Client: The target is a DUF3630 domain-containing protein from Idiomarinaceae, possibly just one domain of it. Its site consists mostly of strands and loops, and the binder is a 94-residue minibinder.

Target sequence: MADTTIVLNHLPNDEAELDDWASEIVNAIGASVRETEVAADQYCWRLSINHQHWLLNYSAICESAWLQPLESSPAEVVEKLRCKGYLG

Starting binder: SDEDLRERLAEIVERLKEILEELKKLASEDDERLKRLIPKLERLIDNLEAILEGDEVDGDDPFLREILEPWINNNYPRIIKKFEEILEREEESQ

Backbone model:
């Protein structure tokens, strides 16, 4: 069960746009990027929002993106994404 | 355990290689979807093999574990379903 996972409808057009796309999401939620990783077919950004950690993920094969809180309540992040029109 | 994750990843790599070989056998020159997907599958396999060759699976790298375990449980089944559906369609078109 992934009740805390937030699926994004705003996706990069291709892998060349990943950094710009990630910056748009990061700026929209007021996060800072702590580290990045590529594992399997996923590009992952560890984010910090108000001292809470999140993962931003993009699957190249499935062409899907989601945010995953590691410690935090999602409500504030969901509202910021909703205001930008990034939720489905 | 660490050995369970390494064993699971090795099984996944072998399954993905089988799919890759089938896609290459069935792909026509005109299949634009497969032209885009085959390199992505090759890259996926290369990335997983690099993880298996390294020590990260045996170690306690939290970032790798936070990415790989959900990927195995949630994304890998979706990837397999996607390719199996593609293979079914290609076989029907033969």
């Amino acid at each position: 069960m992934a009740d805390t996972t937030i699926v994004l409808n705003h996706l990069p057009n291709d892998e060349a746009e990943l950094d710009d796309w990630a910056s748009e999401i990061v700026n929209a939620i007021g996060a800072s990027v702590r580290e990045t990783e590529v594992a399997a077919d996923q590009y992952c950004w560890r984010l910090s929002i108000n001292h809470q950690h999140w993962l931003l993920n993009y699957s190249a094969i499935c062409e899907s993106a989601w945010l995953q809180p590691l410690e935090s309540s999602p409500a504030e992040v969901v509202e910021k994404l909703r205001c930008k029109g990034y939720l489905g | 355990s660490d050995e369970d994750l390494r064993e699971r990843l090795a099984e996944i790599v072998e399954r993905l290689k089988e799919i890759l070989e089938e896609l290459k056998k069935l792909a026509s020159e005109d299949d634009e979807r497969l032209k885009r997907l085959i390199p992505k599958l090759e890259r996926l396999i290369d990335n997983l093999e690099a993880i298996l060759e390294g020590d990260e699976v045996d170690g306690d790298d939290p970032f790798l574990r936070e990415i790989l375990e959900p990927w195995i449980n949630n994304n890998y089944p979706r990837i397999i379903k996607k390719f199996e559906e593609i293979l079914e369609r290609e076989e029907e078109s033969q």

How do they meet?

Consultant: All structures and outcomes here are computed predictions, untested by experiment. Binder helix 2 lies against the target loops carrying Ala40 and Ile61, while helix 3 reaches both loops and the neighbouring strands. Each round edits the parent, the best design so far.

Client: Does binding get worse or better with Arg78→Met?

Consultant: Neither, by prediction, so the parent stays. Arginine on helix 3 rests against target Cys62, which methionine only grazes, suggesting that contact matters little.

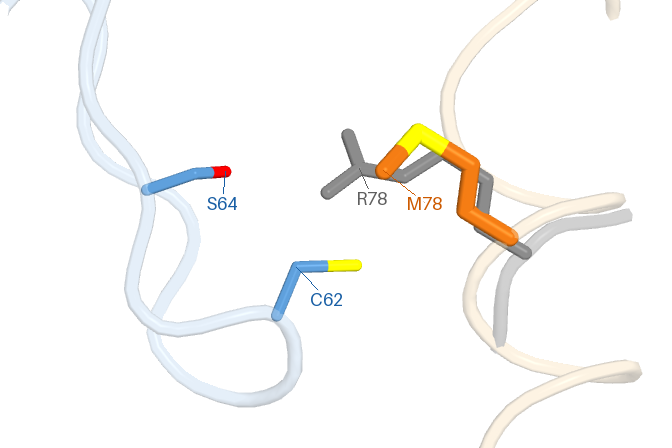
Arg78→Met near target Cys62 and Ser64, with the old side chain gray, the new one orange and target residues blue. The close-ups each come from a single predicted structure, whose polar contacts are dashed; the text follows the consensus of the predictions, so the two can differ.

Client: What is the impact of Asn75→Gln on binding strength?

Consultant: Predicted strength increases greatly, making this the parent. Both amides lie against target Trp66 from helix 3, and binder Phe63 loses target Cys44. Glutamine's extra reach may fit the ring better, but the contacts don't explain so large a gain.

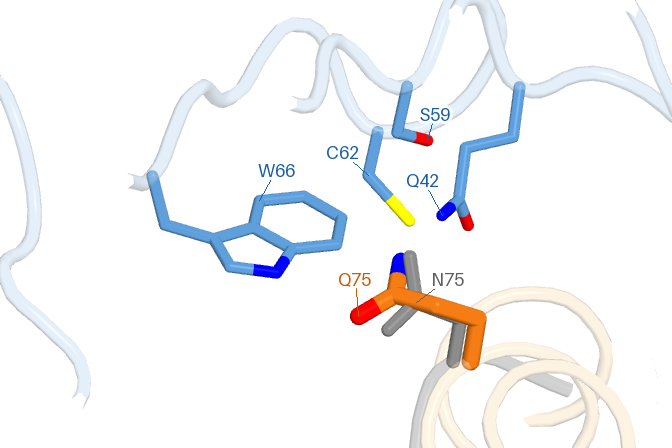
Asn75→Gln near target Gln42 and Trp66.

Client: Could Ile67→Val cost the binder some grip?

Consultant: Yes, the modelled grip loosens, so isoleucine stays. From helix 3 it touches target Glu37 and Cys44. Valine, probably too short, keeps only the cysteine, and binder Phe63 loses target Glu35 and Thr36.

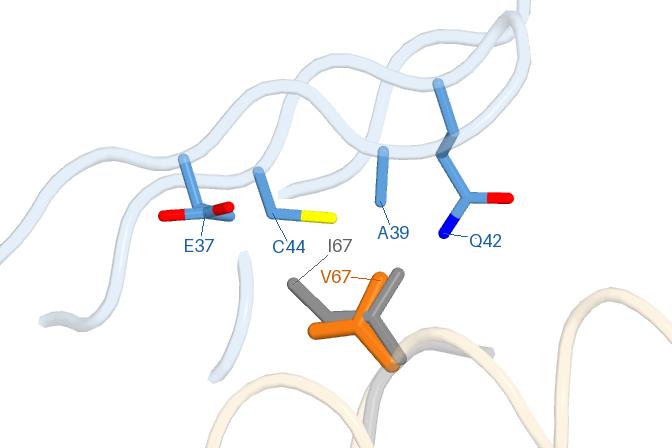
Ile67→Val near target Glu37 and Cys44.

Client: Does Leu44→Ala/Glu84→Met weaken or strengthen the grip?

Consultant: It strengthens the predicted grip, and both edits carry forward. Alanine on helix 2 keeps target Ala40 and Asp41 but gives up Ile61, while binder Phe63 regains target Cys44. Position 84 on helix 3 has no lasting contact either way. The smaller residue may let helix 2 settle better, though neither edit can be credited alone.

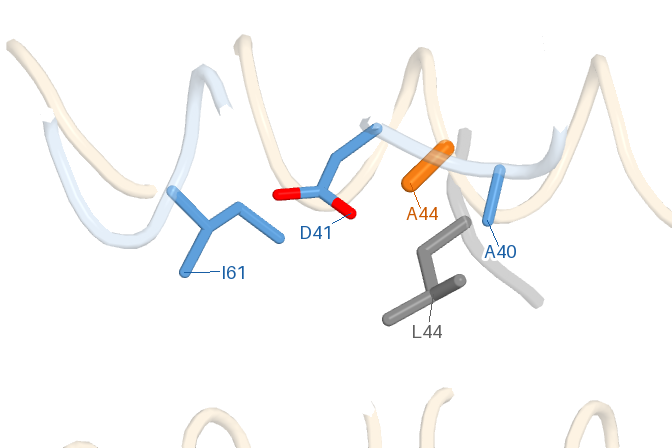
Leu44→Ala near target Ala40, Asp41 and Ile61.

Client: Is binding worse or better with Glu66→Tyr/Gln75→Ser?

Consultant: Worse, by prediction, so the parent stands. On helix 3, tyrosine trades a salt bridge with target Arg46 for contact with Leu70. Serine leaves target Trp66 and hydrogen-bonds to Gln42. Either exchange could be responsible.

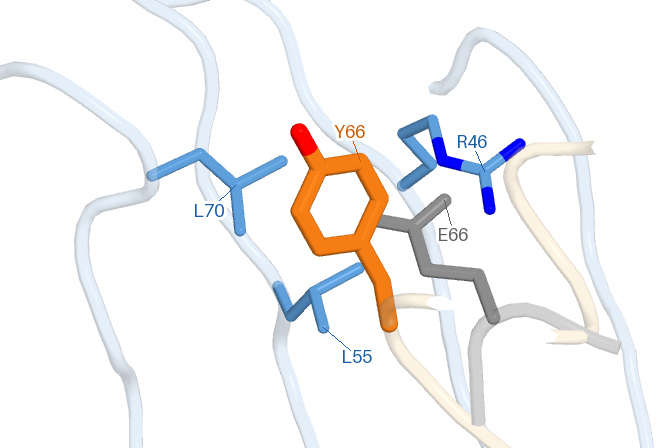
Glu66→Tyr near target Arg46 and Leu70.

Client: How does Arg36→Tyr/Ala44→Leu affect binding strength?

Consultant: Computed strength falls sharply, and neither edit is kept. Tyrosine on helix 2 loses arginine's salt bridge to target Glu63, and leucine regains target Ile61. Binder Lys40 abandons target Ala60 and Glu63 for Glu15, suggesting the pair disturbs how this helix sits.

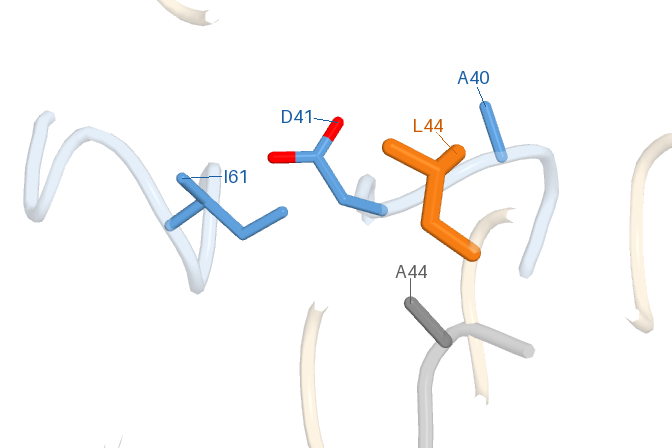
Ala44→Leu near target Ala40, Asp41 and Ile61.

Client: Could Arg8→Lys loosen the grip?

Consultant: No, the expected grip stays as before, as does the parent. Neither side chain on helix 1 steadily touches the target.

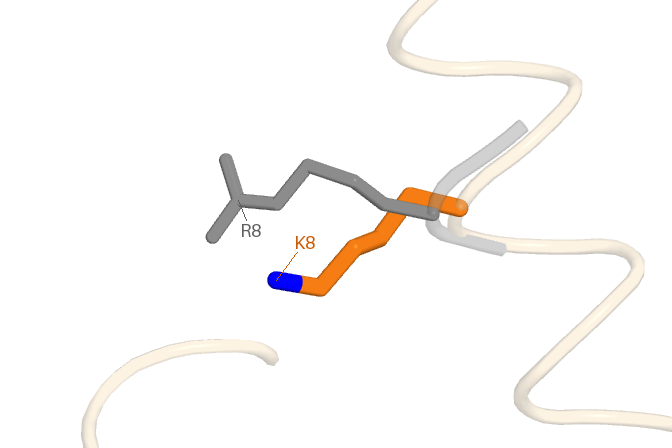
Arg8→Lys, with no target residue close enough to draw.

Client: Does Pro39→Arg weaken or strengthen the hold?

Consultant: Neither, the predicted hold is essentially unchanged, and proline stays. This helix 2 position makes no stable contact either way. Binder Arg36 loses its salt bridge to target Glu63, hinting that the bridge is dispensable.

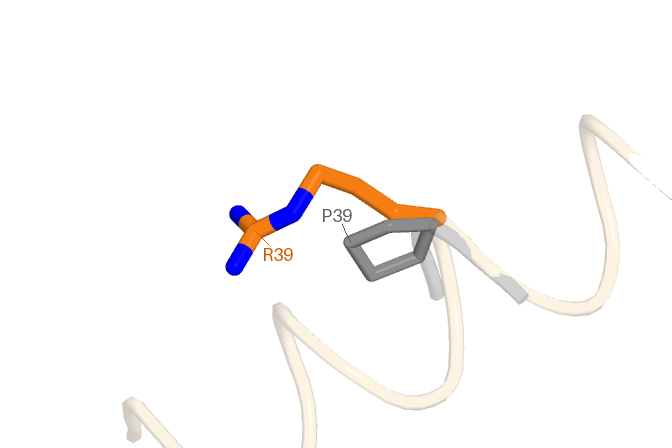
Pro39→Arg, with no target residue nearby.

Client: Does binding get worse or better with Ile67→Tyr/Leu68→Lys?

Consultant: Much worse, by prediction, so both are dropped. On helix 3, tyrosine loses target Ala39 but adds hydrogen bonds to Glu35 and Arg46. Lysine keeps leucine's contact with target Ala39, adding a salt bridge to Glu37 and a hydrogen bond to the Val38 backbone. Binder Phe63, however, loses target Thr36 and Cys44. The new bonds may not repay disturbed packing and the cost of stripping water from polar groups.

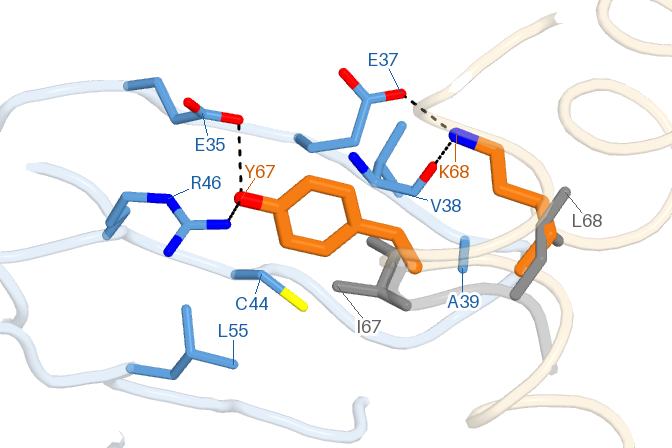
Ile67→Tyr/Leu68→Lys near target Glu35, Glu37, Val38 and Arg46.

Client: What does Leu64→Arg/Glu66→Phe do to binding strength?

Consultant: Modelled strength is about the same, so the parent remains. Arginine on helix 3 gives up leucine's contacts with target Glu37 and Ala39. Phenylalanine swaps the salt bridge to target Arg46 for packing against Leu70. The edits could be neutral or could cancel out.

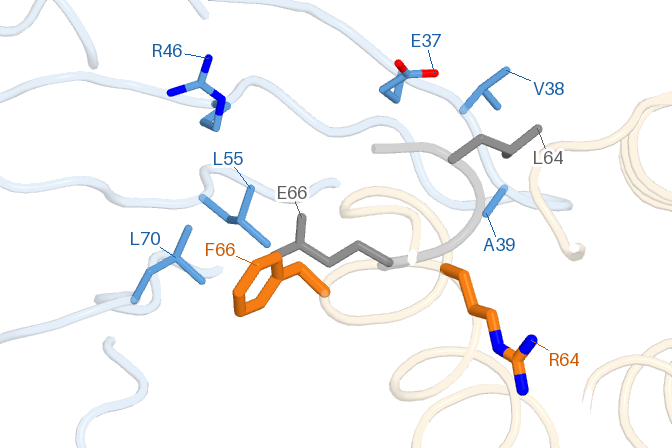
Leu64→Arg/Glu66→Phe near target Glu37, Ala39, Arg46 and Leu70.

Client: Could Lys40→Asp/Ile79→Asp cost some grip?

Consultant: Yes, the predicted grip loosens drastically, and both are discarded. In the parent, lysine bonds to target Glu63 and the Ala60 backbone, while isoleucine on helix 3 meets target Ile61. The variant cannot be placed reliably, so repulsion from this acidic target and lost hydrophobic packing are only plausible causes.

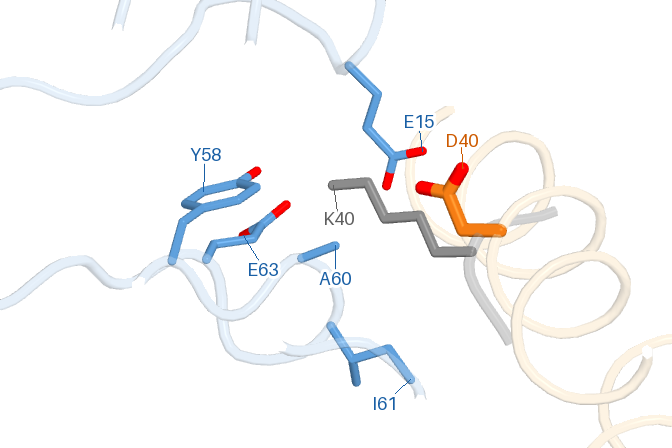
Lys40→Asp laid onto the parent's pose, near target Glu15, Ala60 and Glu63.

Client: Does Gly54→Glu weaken or strengthen the grip?

Consultant: Neither, the computed grip is essentially unchanged, so glycine stays. Neither residue in this binder loop holds on to the target.

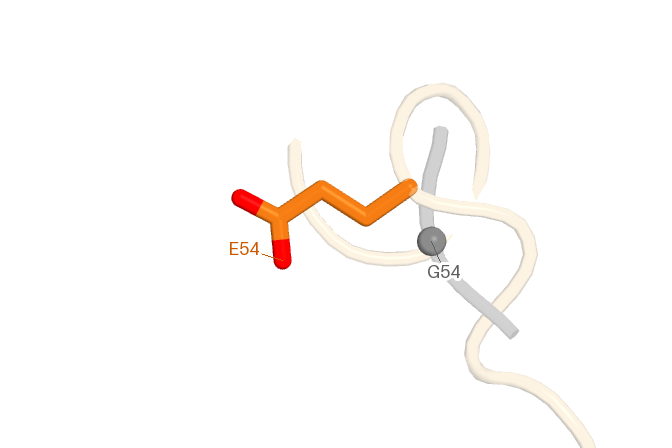
Gly54→Glu, with no target residue in range.

Client: Is binding worse or better with Arg36→Lys/Phe63→His?

Consultant: Far worse, by prediction, so the parent stands. Lysine loses the bridge to target Glu63. Phenylalanine on helix 3 spreads over the target strands, including Glu37, Cys44 and Leu55, whereas the smaller, more polar histidine only skims them. Since the bridge seemed dispensable earlier, histidine is the likelier cause, though it isn't isolated.

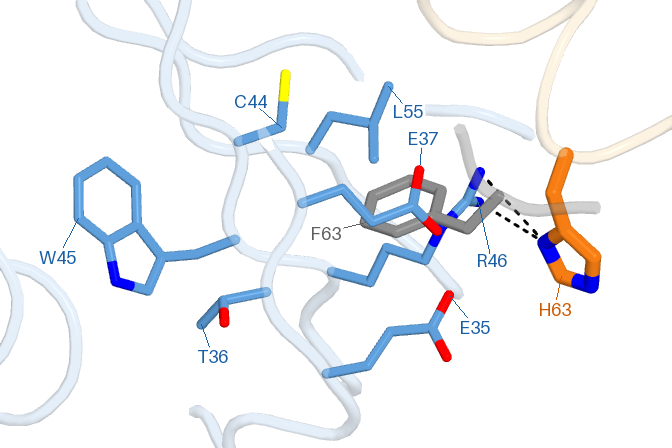
Phe63→His near target Glu37, Cys44, Arg46 and Leu55.

Client: What is the impact of Leu48→Phe?

Consultant: Predicted binding strength decreases, so leucine stays. Both touch target Ala40 from helix 2, so the contacts don't explain it. The rigid ring may fit less comfortably.

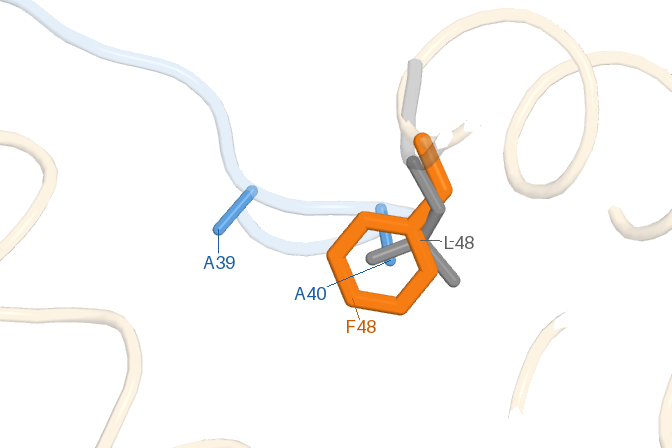
Leu48→Phe near target Ala39 and Ala40.

Client: Could Ala44→Trp cost the binder some hold?

Consultant: Yes, the expected hold loosens greatly, and alanine stays. It nestles against target Ala40 and Asp41, where tryptophan probably has no room. The variant has no trustworthy placement to confirm that.

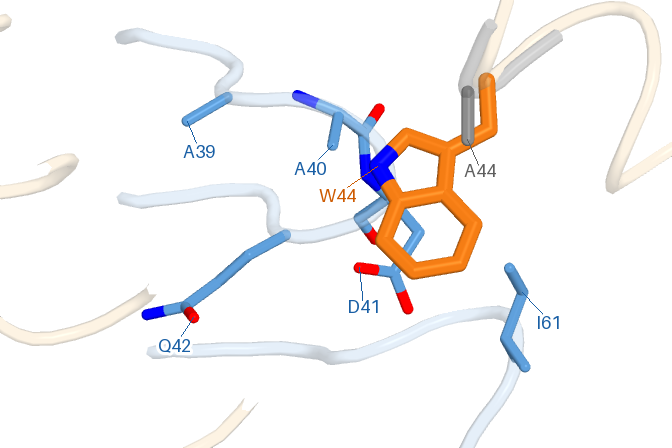
Ala44→Trp laid onto the parent's pose, near target Ala40, Asp41 and Ile61.

Client: Does Leu64→Arg alone weaken or strengthen the grip?

Consultant: It strengthens the predicted grip and becomes the parent. Unlike leucine against target Glu37 and Ala39, arginine makes no lasting contact, so the benefit looks indirect. Binder Asn47 gains target Ala39, and binder Phe63 trades target Glu35 for Val38. Binder Asp61 no longer sits near the like-charged target Glu37, although binder Glu56 now does. This round suggests Glu66→Phe cancels the gain in the earlier pair.

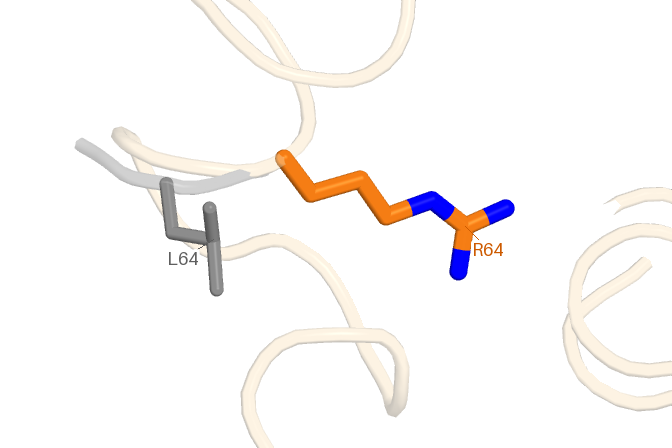
Leu64→Arg, with the old binder laid onto the new pose and no target residue close enough to draw.

Client: Does binding get worse or better with Asn47→Phe?

Consultant: Much worse, by prediction, so asparagine stays. From helix 2, its amide hydrogen-bonds to the backbone of target Val38 and Ala40. Phenylalanine leans on target Glu37 and Ala39 but cannot make those bonds, which probably explains the loss.

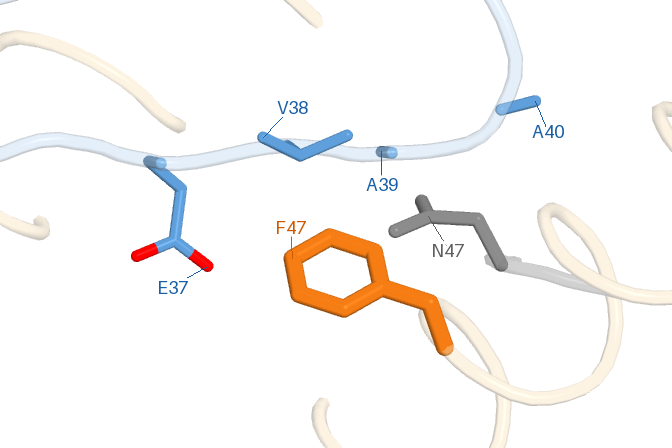
Asn47→Phe near target Glu37, Val38, Ala39 and Ala40.

Client: How does Ile67→Trp affect binding strength?

Consultant: Modelled strength drops steeply, and the edit is rejected. Tryptophan keeps target Glu37 and Cys44 but loses Leu55, while binder Asn47 and Phe63 lose their newly gained packing. Taken with valine and tyrosine, this suggests a space suited to isoleucine's size and shape.

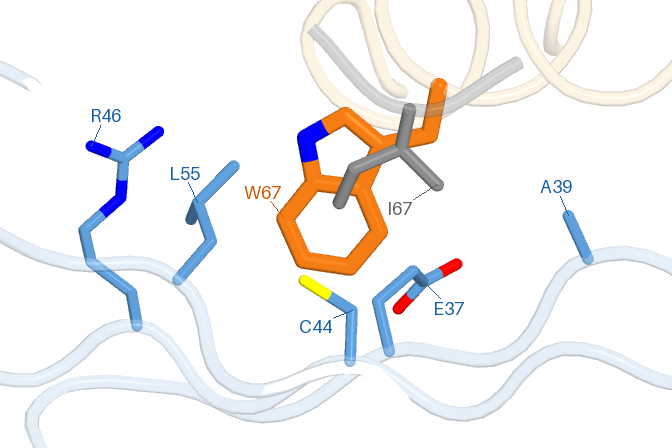
Ile67→Trp near target Glu37, Cys44 and Leu55.

Client: Which design is best overall?

Consultant: The one carrying Leu44→Ala/Leu64→Arg/Asn75→Gln/Glu84→Met. It is predicted to be far better than the start, with a confidently modelled interface.

Final binder: SDEDLRERLAEIVERLKEILEELKKLASEDDERLKRLIPKLERAIDNLEAILEGDEVDGDDPFRREILEPWINNQYPRIIKKFMEILEREEESQ

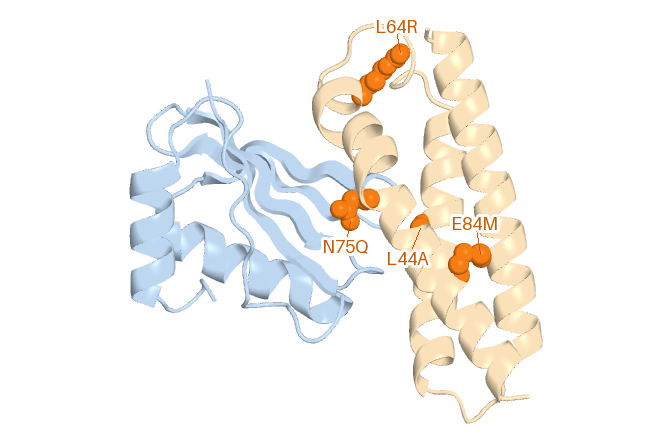
The final complex, with the target pale blue, the binder pale orange and side chains that differ from the start as orange spheres.

Client: What does this target want from a binder?

Consultant: On helix 2, the predictions favor a close fit around target Ala40: a small alanine at binder position 44, leucine at 48 and a backbone-bonding asparagine at 47. Binder Lys40 and Arg43 supply positive partners for target Glu63 and Glu15, though neither is tested alone.

On helix 3, they favor hydrophobic Phe63 and Ile67 over the target strands, Gln75 against target Trp66, arginine over leucine at 64 and probably Glu66 opposite target Arg46. Binder Trp71 hydrogen-bonds to target Asp41, and binder Ile79, Lys82 and Phe83 cover target Ile61, with their individual worth untested.

The predictions argue against aromatic replacements at binder positions 44, 47, 48 and 67, against shortening Ile67, and against placing acids at 40 and 79 together. Fit appears to matter more than simply adding contacts.